The target was a GntR family transcriptional regulator from Gammaproteobacteria.

Target sequence: MTLKTKLELARVKMIRYRILKVLDAGRPYPVGDGLLVEVLVDADLNVTQHEIRKALQYLADKGYLALSQPDSAAHWEARLLPQGVDYLENPSHDDPGITRPVEL

Starting nanobody, numbered sequentially along its chain: QVQLVESGGGLVQPGGSLRLSCAASRSISSFSSMGWYRQAPGKERESVASHYNGRFTLYADSVKGRFTISRDNAKNTVYLQMNSLKPEDTAVYYCTTRDLVTRERSWGQGTQVTVSS

This is the structural model for those sequences.
Amino acid sequence: MTLKTKLELARVKMIRYRILKVLDAGRPYPVGDGLLVEVLVDADLNVTQHEIRKALQYLADKGYLALSQPDSAAHWEARLLPQGVDYLENPSHDDPGITRPVEL
Amino acid sequence: QVQLVESGGGLVQPGGSLRLSCAASRSISSFSSMGWYRQAPGKERESVASHYNGRFTLYADSVKGRFTISRDNAKNTVYLQMNSLKPEDTAVYYCTTRDLVTRERSWGQGTQVTVSS
Repeated sequence: MTLKTKLELARVKMIRYRILKVLDAGRPYPVGDGLLVEVLVDADLNVTQHEIRKALQYLADKGYLALSQPDSAAHWEARLLPQGVDYLENPSHDDPGITRPVEL
Repeated sequence: QVQLVESGGGLVQPGGSLRLSCAASRSISSFSSMGWYRQAPGKERESVASHYNGRFTLYADSVKGRFTISRDNAKNTVYLQMNSLKPEDTAVYYCTTRDLVTRERSWGQGTQVTVSS
């Protein structure tokens, strides 16, 4: 695995973490994928809607969030589930698909 | 275009406090988000605190619990209360907004905050 590929994988895993943090800040209400893009772009992650939707699908498949499309495929919404809350509240909980930021 | 005018920066000792102000030339209700970024010498600009259209506020992990964003809609002003300041908080602080309709981002000219013993 090249350094470039390792950095991109780390970026994808960080996007997943940041989505969970935003959904947690928005509880108990769902957050739309458009707002998720805006928030992460504002954090200089330079994400696209496609990347956000891929991350949403991954996290939904793992049971961290509920995903819905109230208006066909034009608009996605996500809501943090208890497993996602538990993950965020327990920093020792390891998930190989998600990268937590290192804090000192 | 919207004008954003920051004030309240300055020199302060570690552990001190400052309150930054950002006066906007339009109603705060016309923005989907308002916030503060900072840029230290030799570093990339980073988000410090952002408020999203009455939904929620996000803080950089490094400032959580120490910094508080707030607003006064009658004065079209956004504030950043900075407590327990550290030398690592030294930077130029920029006010920023995103237009609710056009989604254009606007920036202030920045205000210097220096934390030094």

All structures and outcomes described here came from computational prediction, and none was confirmed by experiment.

The first step combined Y52→W and F56→R in the binder's CDR2. Y52 had rested against target V39 and D42, hydrogen bonding to the latter, while F56 had covered a nonpolar helical patch formed by target V22, A25, G26, L35 and V39. The result was a large predicted loss, and the starting design remained the parent, the best design so far. The variant could not be placed reliably on the target. A charge on the nonpolar patch or a bulkier ring at position 52 could each have been responsible.

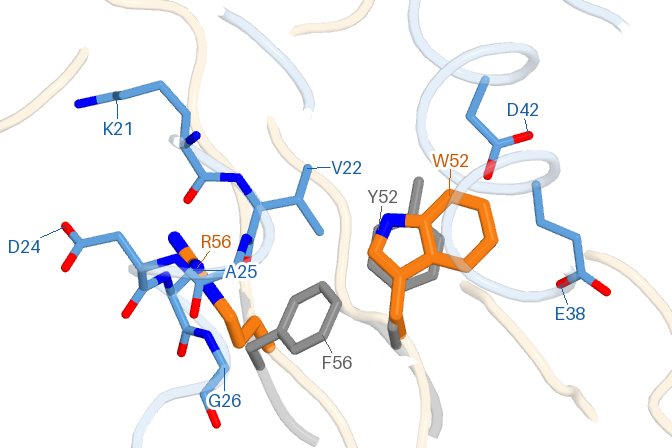
F56→R and Y52→W laid onto the parent's pose near target V22, A25, G26, E38 and D42, with old side chains gray, new ones orange and target residues blue. Each close-up shows one of several predicted models, with close polar atoms joined by dashes; the text goes by what most predictions agree on, which may be fewer bonds.

The second step made the swap S33→D in CDR1, where serine had only grazed target D42. The ranking hardly moved, and the parent was kept. The aspartate sat near the like charges of target E38 and D42, and binder Y52 lost its packing against D42. However, binder R98 gained a salt bridge to target E38 and binder L58 reached target V22, which may have offset the repulsion.

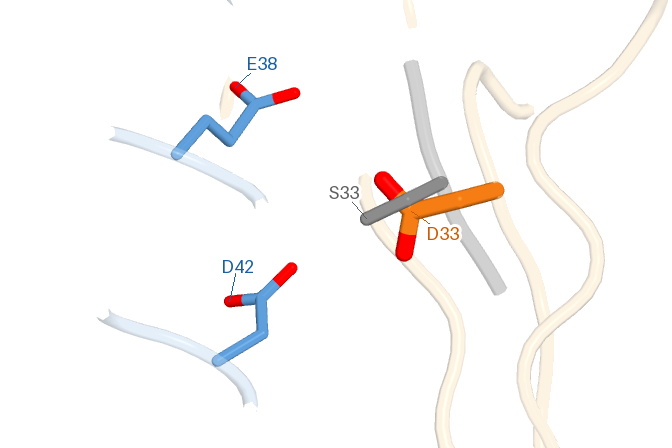
S33→D beside target E38 and D42.

Next, R55→H in CDR2 was paired with R98→E in CDR3. R55 had hydrogen bonded to the backbone of target P30, and R98 had formed a salt bridge with target D42. This variant ranked far worse and was dropped. No dependable binding arrangement emerged. Reversing a charge that faced an acidic residue was a plausible cause, although the swap at position 55 may have contributed.

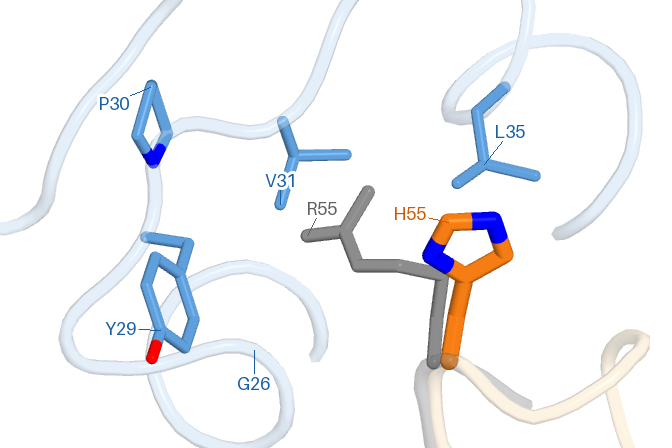
R55→H superposed on the parent's pose, near target Y29, P30, V31 and L35.

Step four introduced L58→G in CDR2 and R98→Q. The leucine had lain against target V39, and the arginine had paired with target D42. The outcome was a much poorer predicted binder, so the parent stood. Its position on the target was uncertain, but the swaps removed both a nonpolar side chain and a positive charge, and either might have been needed.

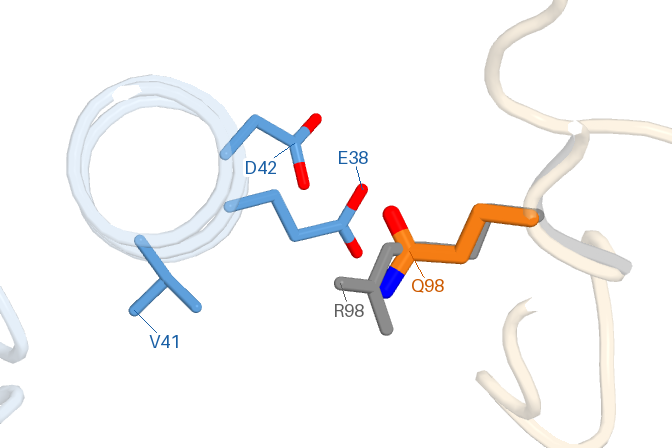
R98→Q overlaid on the parent's pose, with target E38, V41 and D42.

Step five tried Y52→W with R103→L in CDR3. Y52 had contacted target V39 and D42, and R103 had made a salt bridge to target E38. The pair ranked worse and was not retained. There was no trustworthy pose from which to read new contacts. Tryptophan had now appeared in two losses, suggesting that it fitted poorly at position 52, though neither step isolated it.

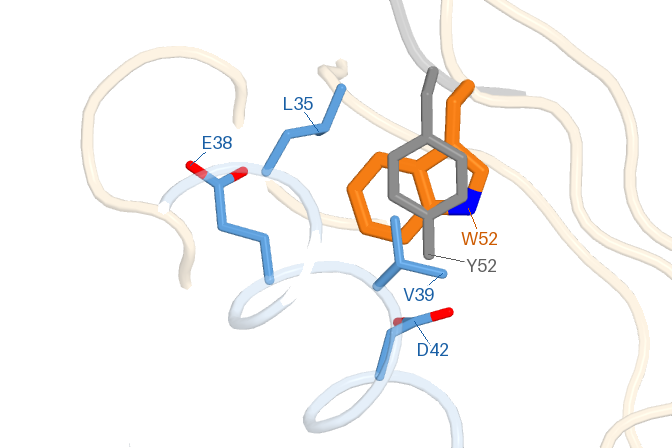
Y52→W among target L35, E38, V39 and D42.

In step six, S33→E accompanied R98→L. Both old residues had faced target D42, the serine marginally and the arginine through a salt bridge. A large predicted loss followed, leaving the parent unchanged. The variant found no well-defined placement. Adding an acid while removing a base probably made the binder a poor electrostatic match for target E38 and D42.

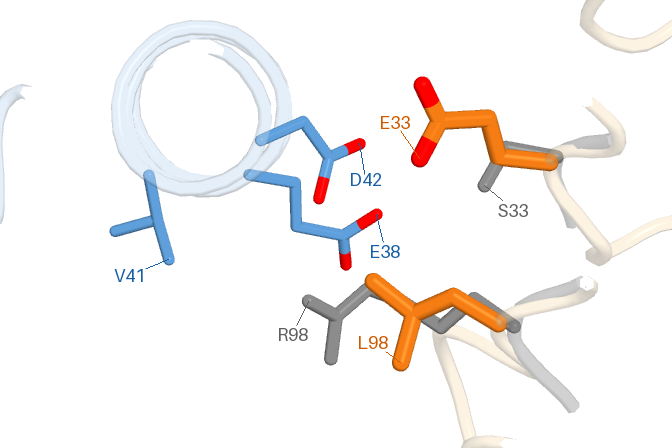
R98→L and S33→E laid onto the parent's pose, near target E38, V41 and D42.

Step seven combined L58→M with L100→S in CDR3. L58 had touched target V39, whereas L100 had no consistent partner. The design ranked better and became the parent, carrying both swaps forward. M58 settled against target V22 and A25, and binder framework residue D61 gained a salt bridge to target K21. Binder S33 and R105 gained hydrogen bonds to target D42, the latter to its backbone, while binder Y37 lost its bond to that backbone. The longer, flexible methionine may have suited the nonpolar patch, but an indirect effect of S100 could not be excluded.

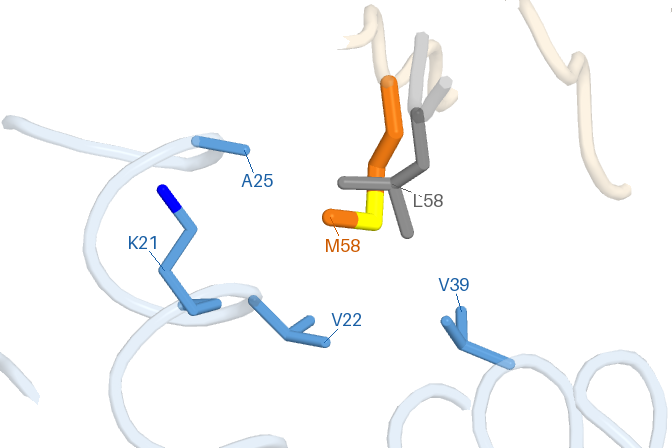
L58→M with target K21, V22, A25 and V39.

Step eight made F56→Q and R98→K. F56 had covered the nonpolar patch, and R98 in this parent had formed salt bridges with target D42 and D44. The variant ranked far worse and was discarded. It could not be positioned with confidence. Since lysine preserved the charge, the likely causes were the missing aromatic ring, the loss of arginine's broad hydrogen-bonding group, or both.

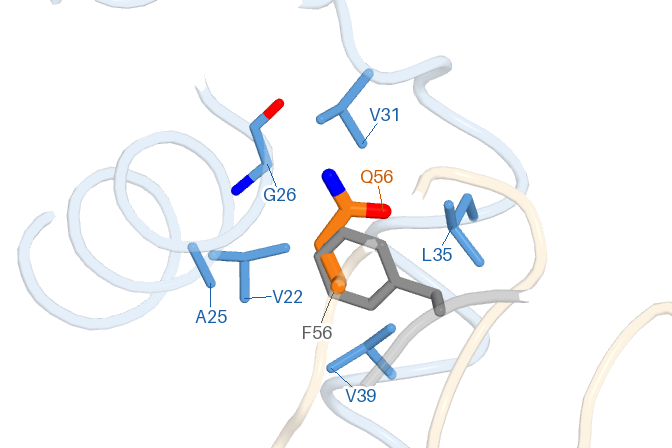
F56→Q with target V22, A25, G26, L35 and V39.

Step nine tested F56→Y alone, adding a hydroxyl to the ring that had contacted target V22, A25, G26, L35 and V39. The predicted loss was large, and phenylalanine stayed. Tyrosine kept this packing except at V39, and it hydrogen bonded to the backbone of target V22 and G26. Those contacts did not account for so great a loss. Possibly the patch was too snug for the hydroxyl, or burying it cost more than its bonds repaid.

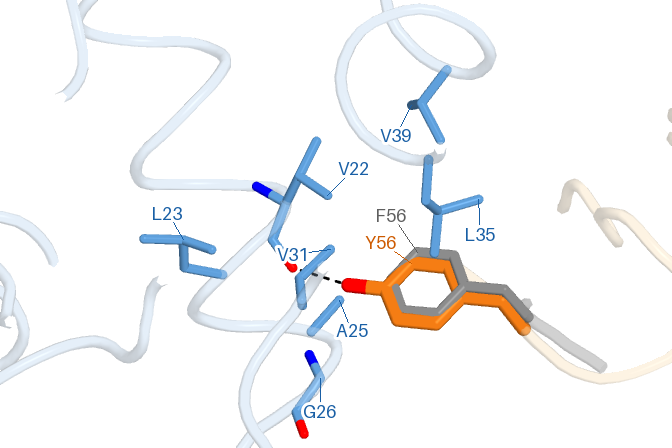
F56→Y with target V22, A25, G26, L35 and V39.

The tenth step paired S33→T with Y52→L. Serine and tyrosine had each hydrogen bonded to target D42, and the tyrosine had also lain against target V39 and D42. This gave a poorer predicted binder, which was set aside. T33 kept its hydrogen bond and added packing against D42, while L52 touched target E38 and V39 but no longer D42. Losing the tyrosine's ring and hydroxyl seemed the likelier cause, though the swaps were not separated.

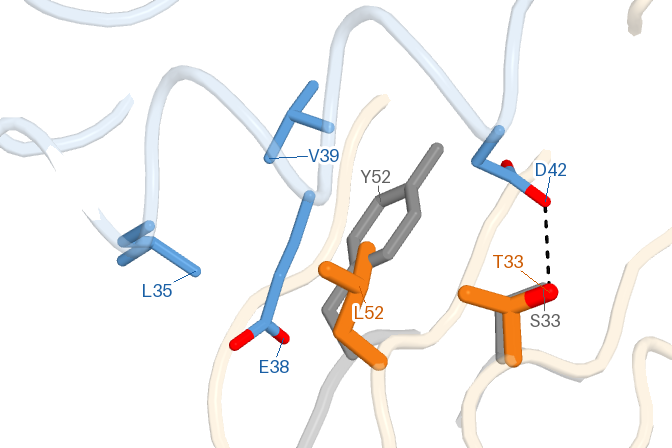
Y52→L and S33→T near target L35, E38, V39 and D42.

Step eleven made S30→N at a CDR1 position that had no lasting contact with the target. The ranking was essentially unchanged, and the swap was not adopted. Asparagine likewise found no partner, as expected for a position outside the interface.

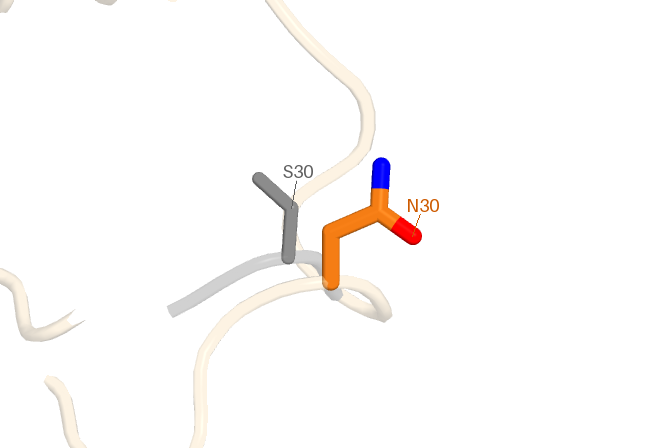
S30→N, with no target residue near enough to be drawn.

Step twelve brought together S33→P and R105→Q, the latter in CDR3. S33 had hydrogen bonded to target D42, and R105 had engaged both the charge and the backbone of that residue. The variant ranked worse, so the parent was retained. P33 leaned on D42 without a hydrogen bond, and Q105 made no persistent contact. New contacts from binder S32 and Y52 to target E38 apparently did not make up for the polar interactions lost around D42.

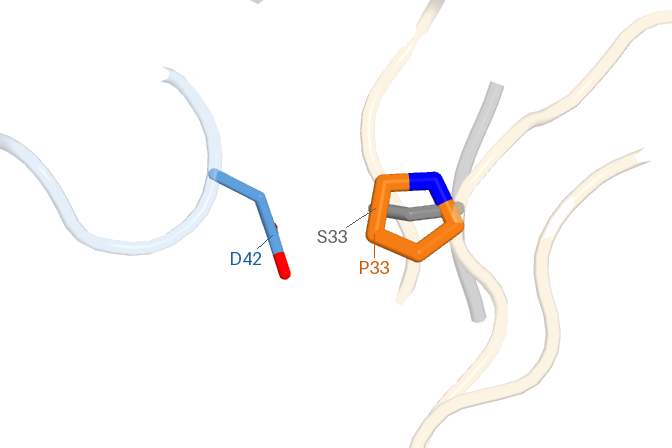
S33→P beside target D42.

In step thirteen, F56→S put a small polar side chain in place of the ring that had covered the target's nonpolar patch. The design was a far poorer predicted binder and was rejected. No reliable pose remained. Together with the tyrosine result, this single swap suggested that the patch needed a side chain both large and nonpolar.

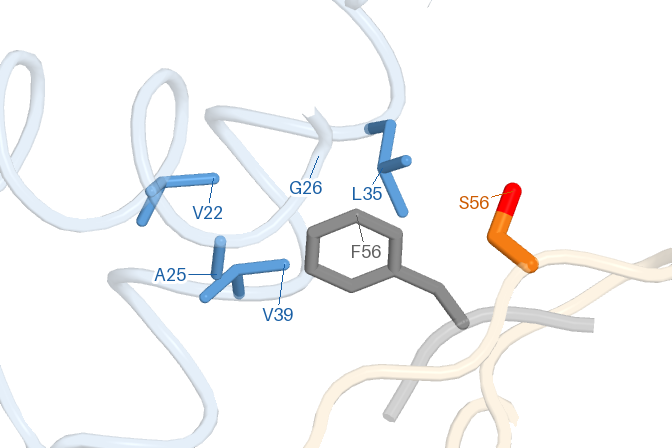
F56→S with target V22, A25, G26, L35 and V39.

Step fourteen made N53→S in CDR2, where asparagine had hydrogen bonded to target E38. It brought a predicted gain, and the variant became the parent. S53 bonded to E38 through both its side chain and its backbone. Binder Y52 also gained packing against E38, and binder R98 came to rest on target V41 and hydrogen bond to its backbone. The shorter side chain probably let the loop sit closer to the target helix.

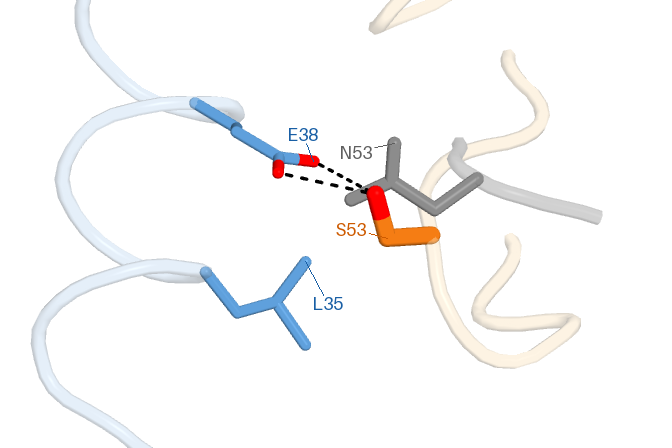
N53→S near target L35 and E38.

Step fifteen combined S30→D and S33→A. S30 had no regular target partner, while S33 had hydrogen bonded to target D42. The result was a better predicted binder, and both swaps passed into the new parent. A33 packed against D42, D30 stayed out of steady contact, and binder Y52 lost packing against target L35 and E38. These contacts did not clearly explain the gain. Alanine may have fitted well beside an aspartate that already had polar partners, but neither swap could be credited alone.

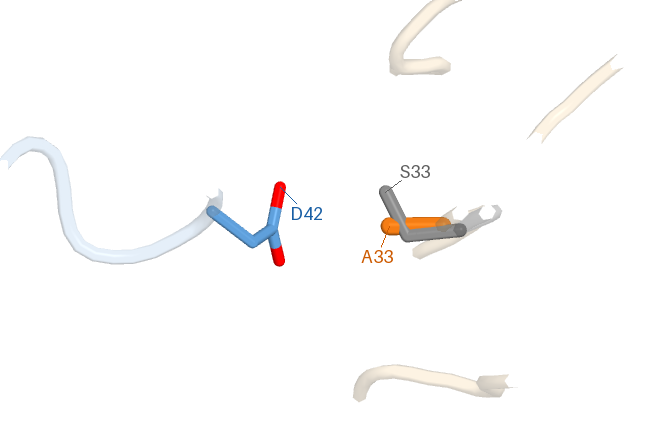
S33→A beside target D42.

Step sixteen tested S32→T in CDR1, where serine had rested against target E38. There was no appreciable predicted gain or loss, and serine was kept. Threonine made the same contact, while binder R98 lost its packing against target D42. The extra methyl group appeared to be tolerated without adding anything.

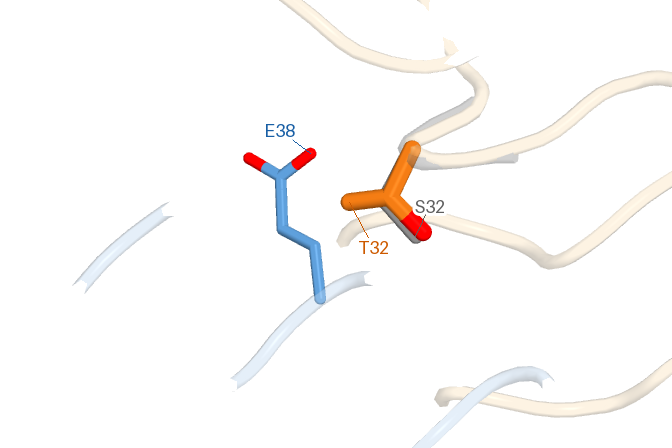
S32→T beside target E38.

Step seventeen paired I28→L in CDR1 with R98→G. I28 had made no stable contact, whereas R98 had formed salt bridges to target D42 and D44, packed against V41 and D42, and bonded to the V41 backbone. The variant ranked far worse and was dropped. L28 remained without a partner, G98 only brushed target E38, and the binder shifted. Its framework residues Y37 and S47 met target D42, while its S32 and A33 lost their packing and S53 lost its backbone bond to target E38. Removing the arginine most likely released an anchor that had held the loops in place.

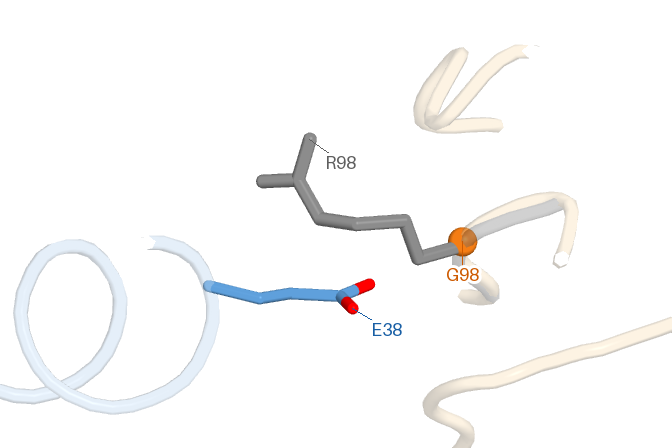
R98→G near target E38, with the parent laid onto the variant's pose.

Step eighteen combined S50→T in CDR2 with R105→Y. S50 had lightly touched target D42, and R105 had held it by a salt bridge and a bond to its backbone. A predicted loss resulted, and the parent stood. T50 had no steady contact, and Y105 hydrogen bonded to D42 without pairing its charge. The binder moved, again losing the S32 and A33 packing and the S53 backbone bond, while its Y37, R55 and R98 gained contacts with target D42, L35 and E38, respectively. As with R105→Q, the missing positive charge was a plausible cause, although each came with another swap.

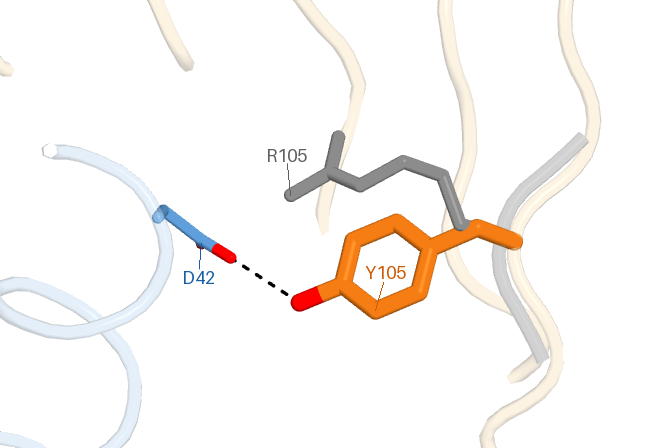
R105→Y near target D42, with the parent laid onto the variant's pose.

The best design overall came from step fifteen and carried S30→D, S33→A, N53→S, L58→M and L100→S. It ranked far better than the starting nanobody, and its interface was predicted with confidence.

Final sequence: QVQLVESGGGLVQPGGSLRLSCAASRSISDFSAMGWYRQAPGKERESVASHYSGRFTMYADSVKGRFTISRDNAKNTVYLQMNSLKPEDTAVYYCTTRDSVTRERSWGQGTQVTVSS

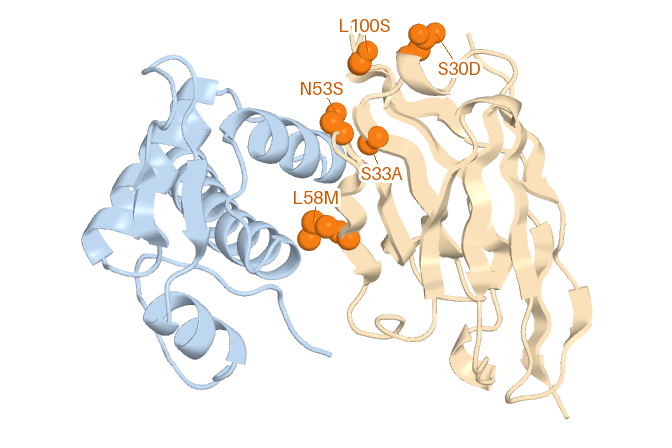
The whole final complex, with the target pale blue, the binder pale orange and the side chains that differ from the start as orange spheres.

Taken together, the predictions favored a binder that matched two neighboring surfaces of the target. On the nonpolar patch of target V22, A25, G26 and L35, they favored phenylalanine at binder position 56, the preference best supported by single swaps. Methionine at position 58 extended that packing, and binder D61 paired with target K21 nearby.

On the acidic stretch of target E38, D42 and D44, they favored arginines at binder positions 98 and 105 for salt bridges and bonds to the target backbone, and tyrosine at 52 for both packing and a hydrogen bond to D42. Binder R98 and R103 also lay against target V41. Small residues suited the positions close to this helix, namely serine at 53 facing E38 and, less certainly, alanine at 33 facing D42. Binder positions 28, 30 and 100 made no steady contact.

The predictions argued against polar or charged groups at position 56, even a single added hydroxyl. They also disfavored every design that replaced binder Y52, R98 or R105, with the largest losses among these at R98, although those positions were only ever changed alongside another.